Interviewer: What surface does this antibody Fv cover on its target, an N-acetylmuramoyl-L-alanine amidase from a Clostridiales bacterium?

The target is: MVKVFLNPSNQDYNDYVGGGNEEEYMNLIVDAMIPYLRASGIQFERSSPWESLTEVIERTNEEPFDYVLSLQSASAPPDLAEMLRGPEVYFYAFSHRGRAAAQLVESNLKAIYPQPNLVSSIPNKTSRILRDAPRPSVLVNVGYHDNATDAQWIRENIDTIARQLVLSISEYLGTPFVDIGETDLFGRRSLNKMGVL

The starting Fv is: VH: QVQLQESGPGLVKPSETLSLTCTVSGYSIRLASSLNWIRQPFGKGLEWMGYIYSVELDNFNPSLKNRVTISRDTSKNQFSLKLSSVTAADTAVYYCARIRKRRSKDYWGQGTTVTVSS VL: DIQMTQSPSSLSASVGDRVTITCRASQDISKYLNWYQQKPGKAPKLLIYYTSNLGSGVPSRFSGSGSGTDYTFTISSLQPEDIATYFCQQGYSGSWTFGGGTKLEIK

Folding the sequences together gives this model.
């Protein structure tokens, strides 16, 4: 069985335009991913908001994870405030597996982001979770929380983003993706058509 | 601006279920955040009872042996405590709280006293 | 289950004194240690988080230090409004334990 590690941001001081913060929204996305992972037969562990980055990295190396996914949002530098938007998918610059995984995430986020040309995959040399965790490791900036359009898009598309992330993981690992449809606020599946993929 | 307020019966009979509600204003409880119940027996220290947070990341005090249920009602912006099979030892002031380990501020309710007596 | 041993259980000091309270954890808690102030009839108020960071609006006379299992809370110059019970609280591993408390009184 394949097993993945999910590392949502615990940055609870990075506020979103319109309310909420980075930790809150990244953990909501992971919550929404879990029904898709279970339906698709993918085992997982997730980081706790009480863990440091060092502790998370140690956990990712304590057993063989097949995929490490980190979620965050970002803000632009002050001189570019509100000028930056769009998902960014980071991978370790020297990781062939990371690049391949990131390109799948990029492709699947392009399918749901209103301006697909603003979604990108980006090599990175300095992020500890990309460098020091098992391969592949992917760090997704879901959007810019200081940009009103991105903040609202993230808030409105929790389930849709979660679906695309699990689809991307399934595609990378070569496992079947089971689309369960949207879940409500209480984690129950909606009455949408259930599909077999 | 965030405020929490406990409500519920002040008197509960032994063996019954203690039930309290925390009403939250200024913050949406549909967001993933640690929502806690803490109690303080008269003249004693604080005892954490549990929190709800996220799927598979809820946690509860082992000494309460699954007697604790915490749930939320996002339509009313409330979260609730149920403590089953109460005894006189469960007499305490009960607080609801939004607590996080790296925030510079917690939010606590004012506390509500619950007495377990025949 | 992490046990927190707080000392002293009560303390009497004069205005202007330096006050020190200690807390010992039963295992290494990696600086995930908070300090709370509770005045009679009131909910606890966060003073110090993650060993040494001041909570919102907390005066600079309050400080914390420590690592591993041993932690210290200090009031550099005691003020009359500091009469309260003080609690340490570990936040390691997402299971929380409070110390037994220190009741602070003014002579």
């Amino acid at each position: 069985m394949v097993k993945v590690f999910l590392n949502p941001s615990n940055q609870d001081y990075n506020d979103y335009v319109g309310g909420g913060n980075e930790e809150e929204y990244m953990n909501l996305i992971v919550d929404a991913m879990i029904p898709y992972l279970r339906a698709s037969g993918i085992q997982f562990e997730r980081s706790s908001p009480w863990e440091s980055l060092t502790e998370v990295i140690e956990r990712t190396n304590e057993e063989p994870f097949d995929y490490v996914l980190s979620l965050q949002s970002a803000s632009a530098p002050p001189d570019l405030a509100e000028m930056l938007r769009g998902p960014e998918v980071y991978f370790y610059a020297f990781s062939h597996r990371g690049r391949a995984a990131a390109q799948l995430v990029e492709s699947n986020l392009k399918a749901i982001y209103p301006q697909p040309n603003l979604v990108s995959s980006i090599p990175n040399k300095t992020s500890r979770i990309l460098r020091d965790a098992p391969r592949p490791s992917v760090l997704v900036n879901v959007g810019y929380h200081d940009n009103a359009t991105d903040a609202q898009w993230i808030r409105e598309n929790i389930d849709t983003i979660a679906r695309q992330l699990v689809l991307s993981i399934s595609e990378y690992l070569g496992t079947p993706f089971v689309d369960i449809g949207e879940t409500d606020l209480f984690g129950r599946r909606s009455l949408n058509k259930m599909g077999v993929l | 601006q965030v405020q929490l307020q406990e409500s519920g019966p002040g008197l509960v009979k032994p063996s019954e279920t203690l039930s309290l509600t925390c009403t939250v204003s200024g913050y949406s409880i549909r967001l993933a955040s640690s929502l806690n119940w803490i109690r303080q027996p008269f003249g004693k220290g604080l005892e954490w009872m549990g929190y709800i947070y996220s799927v598979e990341l809820d946690n509860f005090n082992p000494s309460l042996k699954n007697r604790v249920t915490i749930s939320r009602d996002t339509s009313k912006n409330q979260f609730s405590l149920k403590l089953s099979s109460v005894t006189a030892a469960d007499t305490a002031v009960y607080y609801c709280a939004r607590i996080r380990k790296r925030r510079s501020k917690d939010y606590w309710g004012q506390g509500t006293t619950v007495t377990v007596s025949s | 289950d992490i046990q927190m041993t707080q000392s002293p259980s009560s303390l009497s000091a004069s205005v202007g004194d330096r006050v020190t309270i200690t807390c010992r954890a039963s295992q290494d808690i990696s600086k995930y240690l908070n300090w709370y102030q509770q005045k009679p009839g009131k909910a606890p108020k966060l003073l110090i988080y993650y060993t040494s960071n001041l909570g919102s609006g907390v005066p600079s006379r309050f400080s914390g230090s420590g690592s591993g299992t041993d932690y210290t809370f200090t009031i550099s110059s005691l003020q009359p409004e500091d009469i309260a019970t003080y609690f340490c609280q570990q936040g390691y591993s997402g299971s929380w334990t409070f110390g037994g408390g220190t009741k602070l009184e003014i002579k």

Designer: It covers an acidic helix bearing E23, E24 and D31, a strand with F44 and R46, and loops carrying D12 and W50. Every structure and binding effect here is predicted by computation, not measured. Binder residues are marked HC for heavy chain or LC for light chain, and unmarked ones are the target's. Numbering is sequential along each chain.

Interviewer: What does HC K101→R do in CDR-H3?

Designer: Its predicted effect is negative. The lysine lies against W50 and hydrogen-bonds to its backbone. Arginine's broader tip may fit poorly, though the mutant cannot be placed reliably.

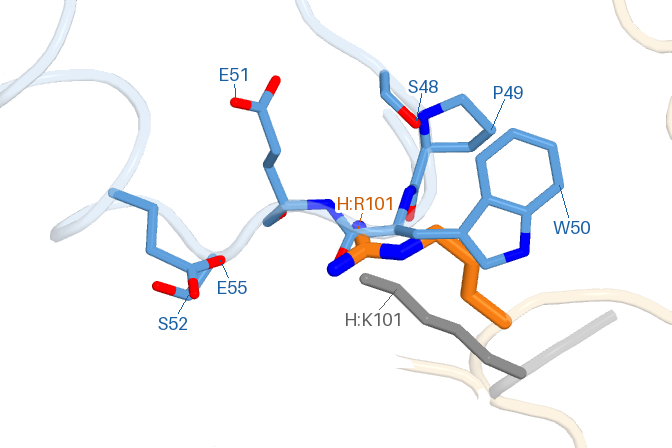
HC K101→R overlaid on the earlier pose near P49 and W50, with the old side chain gray, the new one orange and target residues blue. Dashes in these pictures mark polar contacts in a single prediction; the text goes by what most predictions agree on, which may be fewer bonds.

Interviewer: And HC R100→G next door?

Designer: The predicted effect is positive, making this the working design. Glycine gives up a salt bridge to D12, but HC R103 forms one, and the HC K101 backbone bonds to D12 too. HC S54 also gains a hydrogen bond to D31. Glycine's flexibility may let the loop settle better.

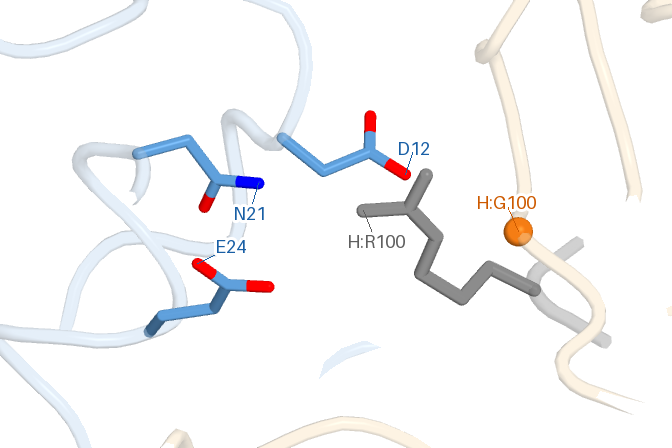
HC R100→G near D12, N21 and E24.

Interviewer: What about LC G91→M/S93→A in CDR-L3?

Designer: The prediction is strongly negative. Both original residues merely graze W50, and without a dependable pose for the mutant, contacts don't explain the drop.

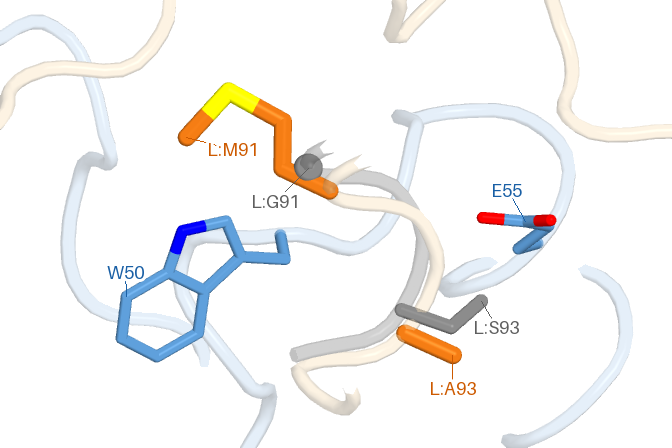
LC G91→M/S93→A near W50 and E55.

Interviewer: How does HC R30→Y/Y53→S fare?

Designer: It has a large negative predicted effect. HC R30, in CDR-H1, hardly reaches the target, whereas HC Y53, in CDR-H2, hydrogen-bonds to E23 and N27 and rests against N27 and P49. Losing that ring is a plausible cause, but the new pose is uncertain and either mutation could contribute.

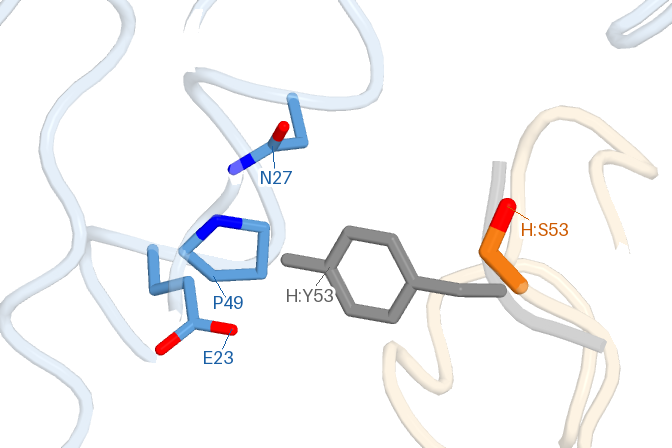
HC Y53→S overlaid on the earlier pose near E23, N27 and P49.

Interviewer: And LC S93→G alone?

Designer: Strongly negative, by prediction. The serine's faint contact with W50 doesn't account for that, and no trustworthy pose emerges. Perhaps glycine loosens this loop too much.

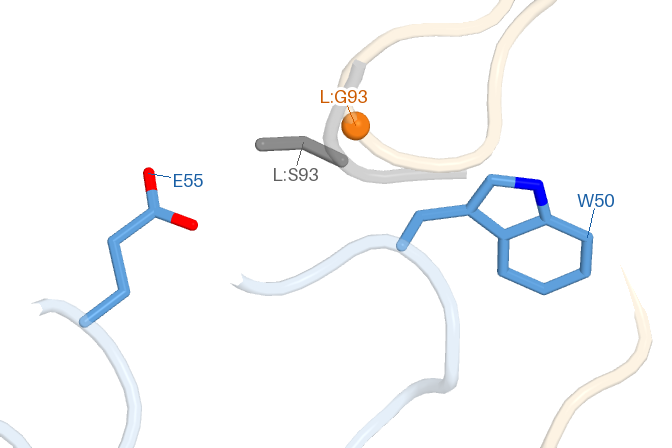
LC S93→G near W50 and E55.

Interviewer: What happens with HC V55→F/E56→Q in CDR-H2?

Designer: The predicted effect is negative. The valine nestles against D31 and I34 while its backbone bonds to D31 and R46, and the glutamate pairs with R38 and leans on F44. Phenylalanine may crowd that spot, and glutamine cannot form a salt bridge, but the new arrangement is unresolved.

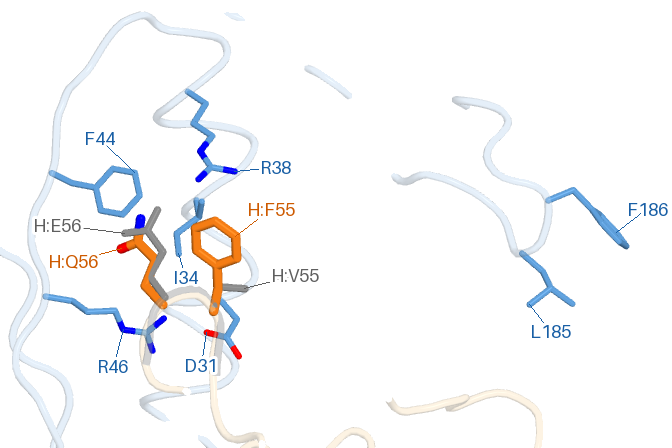
HC V55→F/E56→Q near D31, I34, R38, F44 and R46.

Interviewer: And HC Y53→W?

Designer: This mutation is predicted to be negative. Tryptophan touches E23, P49 and W50 but lacks tyrosine's hydrogen bonds to E23 and N27. HC L57 also loses contact with S48, and HC K101 with N10. Aromatic bulk alone seems insufficient here.

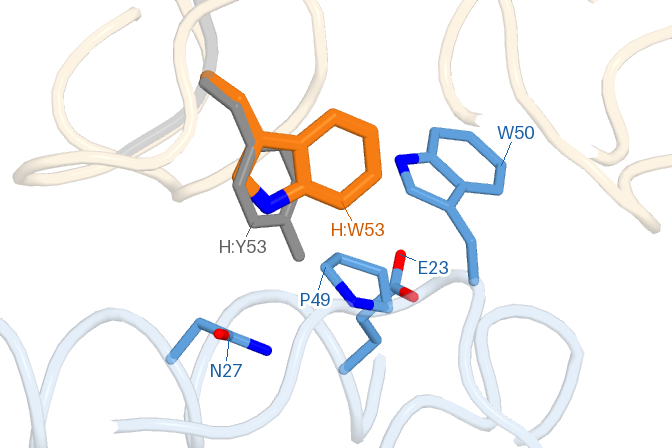
HC Y53→W near E23, N27, P49 and W50.

Interviewer: What comes of HC E56→G/G100→R?

Designer: A negative predicted effect, so the working design still carries only HC R100→G. The restored arginine bridges to D12, but HC R103 loses its salt bridges to D12 and E24, suggesting the arginines compete. Removing the glutamate also forfeits the R38 and F44 contacts, so the cost may be shared.

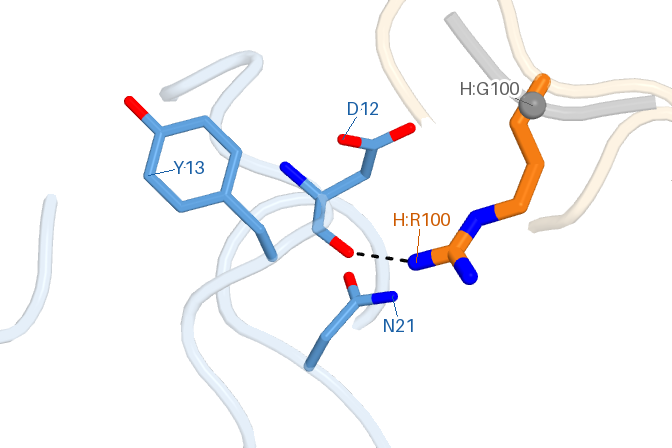
HC G100→R near D12, Y13 and N21.

Interviewer: What about HC S54→Y?

Designer: The prediction is positive, and the mutation joins the working design. Serine's hydrogen bond to D31 gives way to one with E23, and the ring lies against E23, N27 and P49. That apparently outweighs the packing that HC A32 loses with E24 and N27, and HC Y53 with N27.

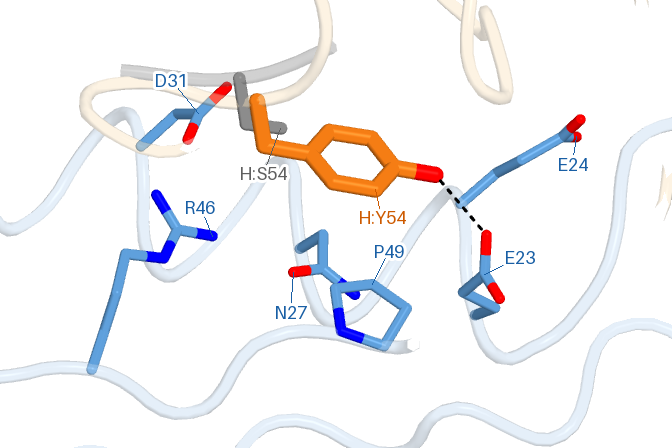
HC S54→Y near E23, N27, D31 and P49.

Interviewer: How does LC G91→H/S93→K fare?

Designer: Its predicted effect is positive, and both mutations are carried forward. Where the old residues only skim W50, histidine now packs against it and lysine reaches E55 for a salt bridge. A ring suits the tryptophan and a positive charge suits the glutamate, but neither mutation can be credited separately.

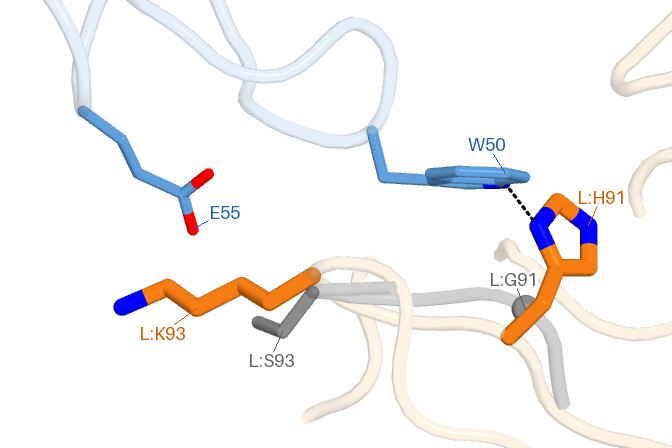
LC G91→H/S93→K near W50 and E55.

Interviewer: And HC Y54→S in this setting?

Designer: The reversal is strongly negative in the prediction. Serine only brushes N27, D31 and R46, losing the ring's packing and the bond to E23. Some contacts appear, including a hydrogen bond from HC Y53 to N27, but LC H91 and LC W96 both come off W50. The tyrosine may help seat the whole Fv.

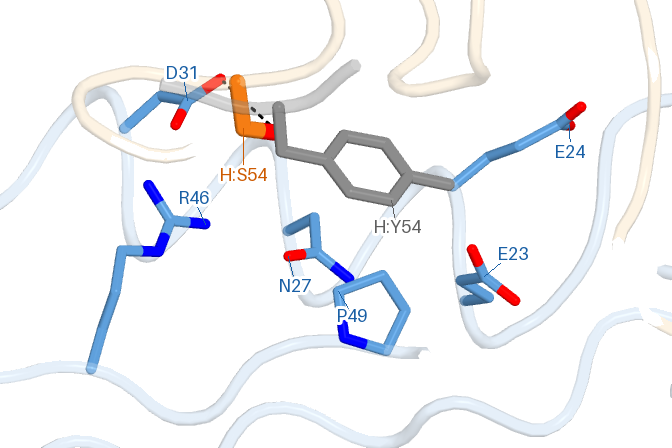
HC Y54→S near E23, N27, D31, R46 and P49.

Interviewer: What does HC V55→Y/L57→D do?

Designer: The predicted effect is large and negative. The valine beside D31 and I34 again becomes a bulky ring, while a leucine lying along R46 and S48 becomes a short acid. Crowding and lost nonpolar packing are both plausible, though there is no reliable pose to check.

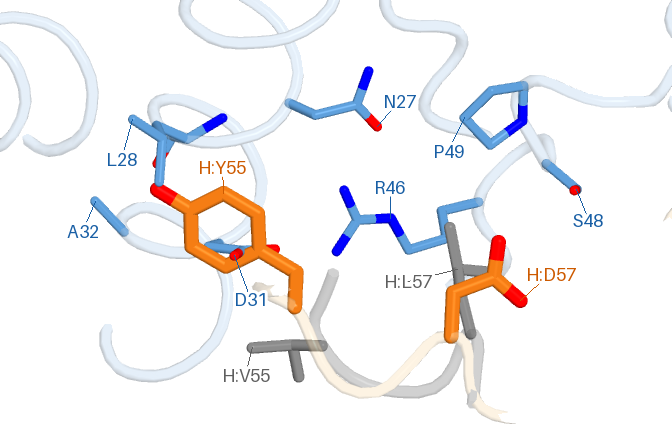
HC V55→Y/L57→D overlaid on the earlier pose near D31, R46 and S48.

Interviewer: And HC L31→I/Y54→V?

Designer: That mutant is predicted to be strongly negative. In CDR-H1, isoleucine keeps leucine's contact with E24 but not Y25. Valine sits against D31 and R46 instead of E23, N27 and P49, and HC K101 loses contacts with N10 and D12. This fits a preference for tyrosine at HC 54, although the isoleucine may contribute.

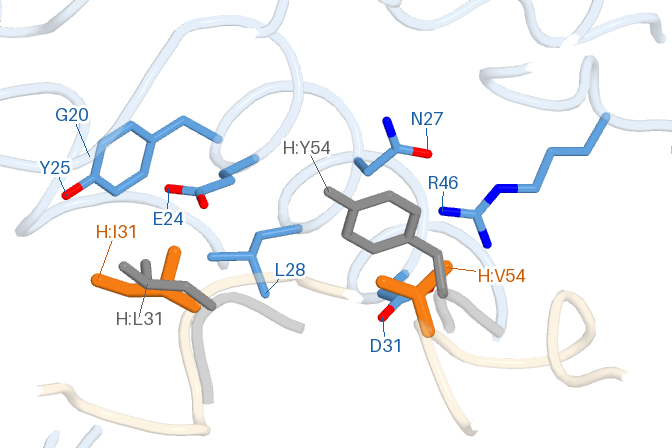
HC L31→I/Y54→V near E24, Y25, N27, D31 and R46.

Interviewer: What about LC Y92→S/W96→F?

Designer: The pair has a positive predicted effect and enters the working design. The tyrosine scarcely meets E55, and serine makes no lasting contact. Phenylalanine packs against W50 as tryptophan does, and the HC R102 backbone gains a hydrogen bond to D12. Smaller side chains may give CDR-H3 room, but the local contacts don't explain the gain.

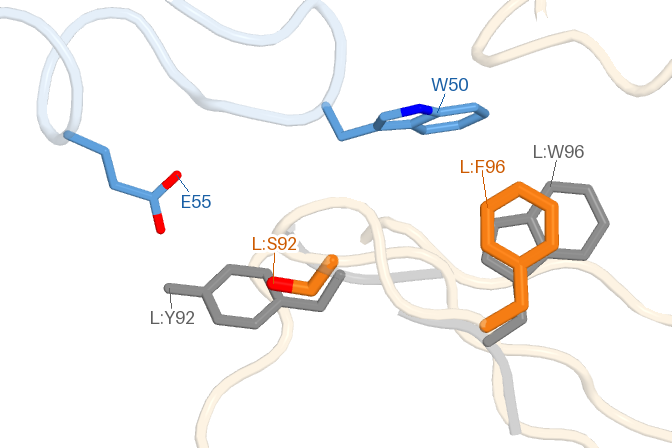
LC Y92→S/W96→F near W50 and E55.

Interviewer: And LC H91→W?

Designer: Here the predicted effect is negative, so histidine stays. Both rings contact W50. With tryptophan, HC R102 gains a bond to the P49 backbone, but it and HC K101 lose their backbone bonds to D12, and HC K101 stops packing against N10. The larger ring may displace CDR-H3.

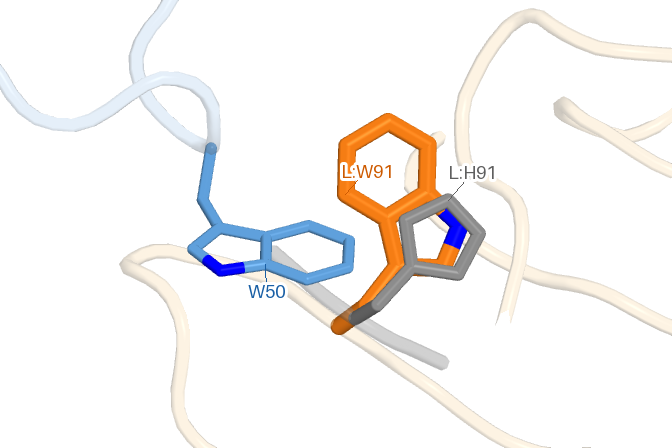
LC H91→W near W50.

Interviewer: Which design comes out best overall?

Designer: The one combining HC S54→Y/R100→G with LC G91→H/Y92→S/S93→K/W96→F. Its predicted effect relative to the start is strongly positive, and its interface is modelled with confidence.

Its sequence is: VH: QVQLQESGPGLVKPSETLSLTCTVSGYSIRLASSLNWIRQPFGKGLEWMGYIYYVELDNFNPSLKNRVTISRDTSKNQFSLKLSSVTAADTAVYYCARIGKRRSKDYWGQGTTVTVSS VL: DIQMTQSPSSLSASVGDRVTITCRASQDISKYLNWYQQKPGKAPKLLIYYTSNLGSGVPSRFSGSGSGTDYTFTISSLQPEDIATYFCQQHSKGSFTFGGGTKLEIK

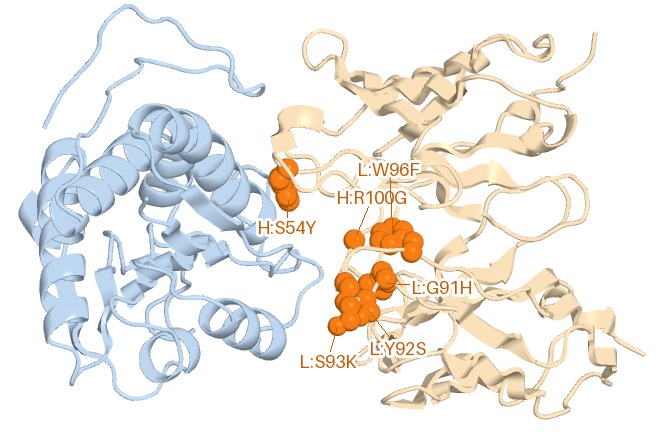
The final complex, with the target pale blue, the binder pale orange and side chains that differ from the start as orange spheres.

Interviewer: So what does this target want from a binder?

Designer: The predictions favor tyrosines at HC 53 and HC 54, which together offer rings and hydrogen bonding around E23, N27 and P49. Beside them, they favor keeping compact HC V55, acidic HC E56 facing R38, and nonpolar HC L57, although those are only changed in pairs.

Around W50, they favor the rings of HC Y51, LC H91 and LC F96, with LC K93 reaching E55. The other acidic residues meet positive charges from CDR-H3: HC R98 pairs with E24, HC K101 with D12 and E23, and HC R103 with D15. Yet glycine is preferred at HC 100, so more charge isn't always better.

The predictions discourage tryptophan at HC 53 or LC 91, arginine at HC 101, small side chains at HC 54, glycine at LC 93 and, less certainly, large rings at HC 55. A side chain here is best judged by its neighbors' contacts as well as its own.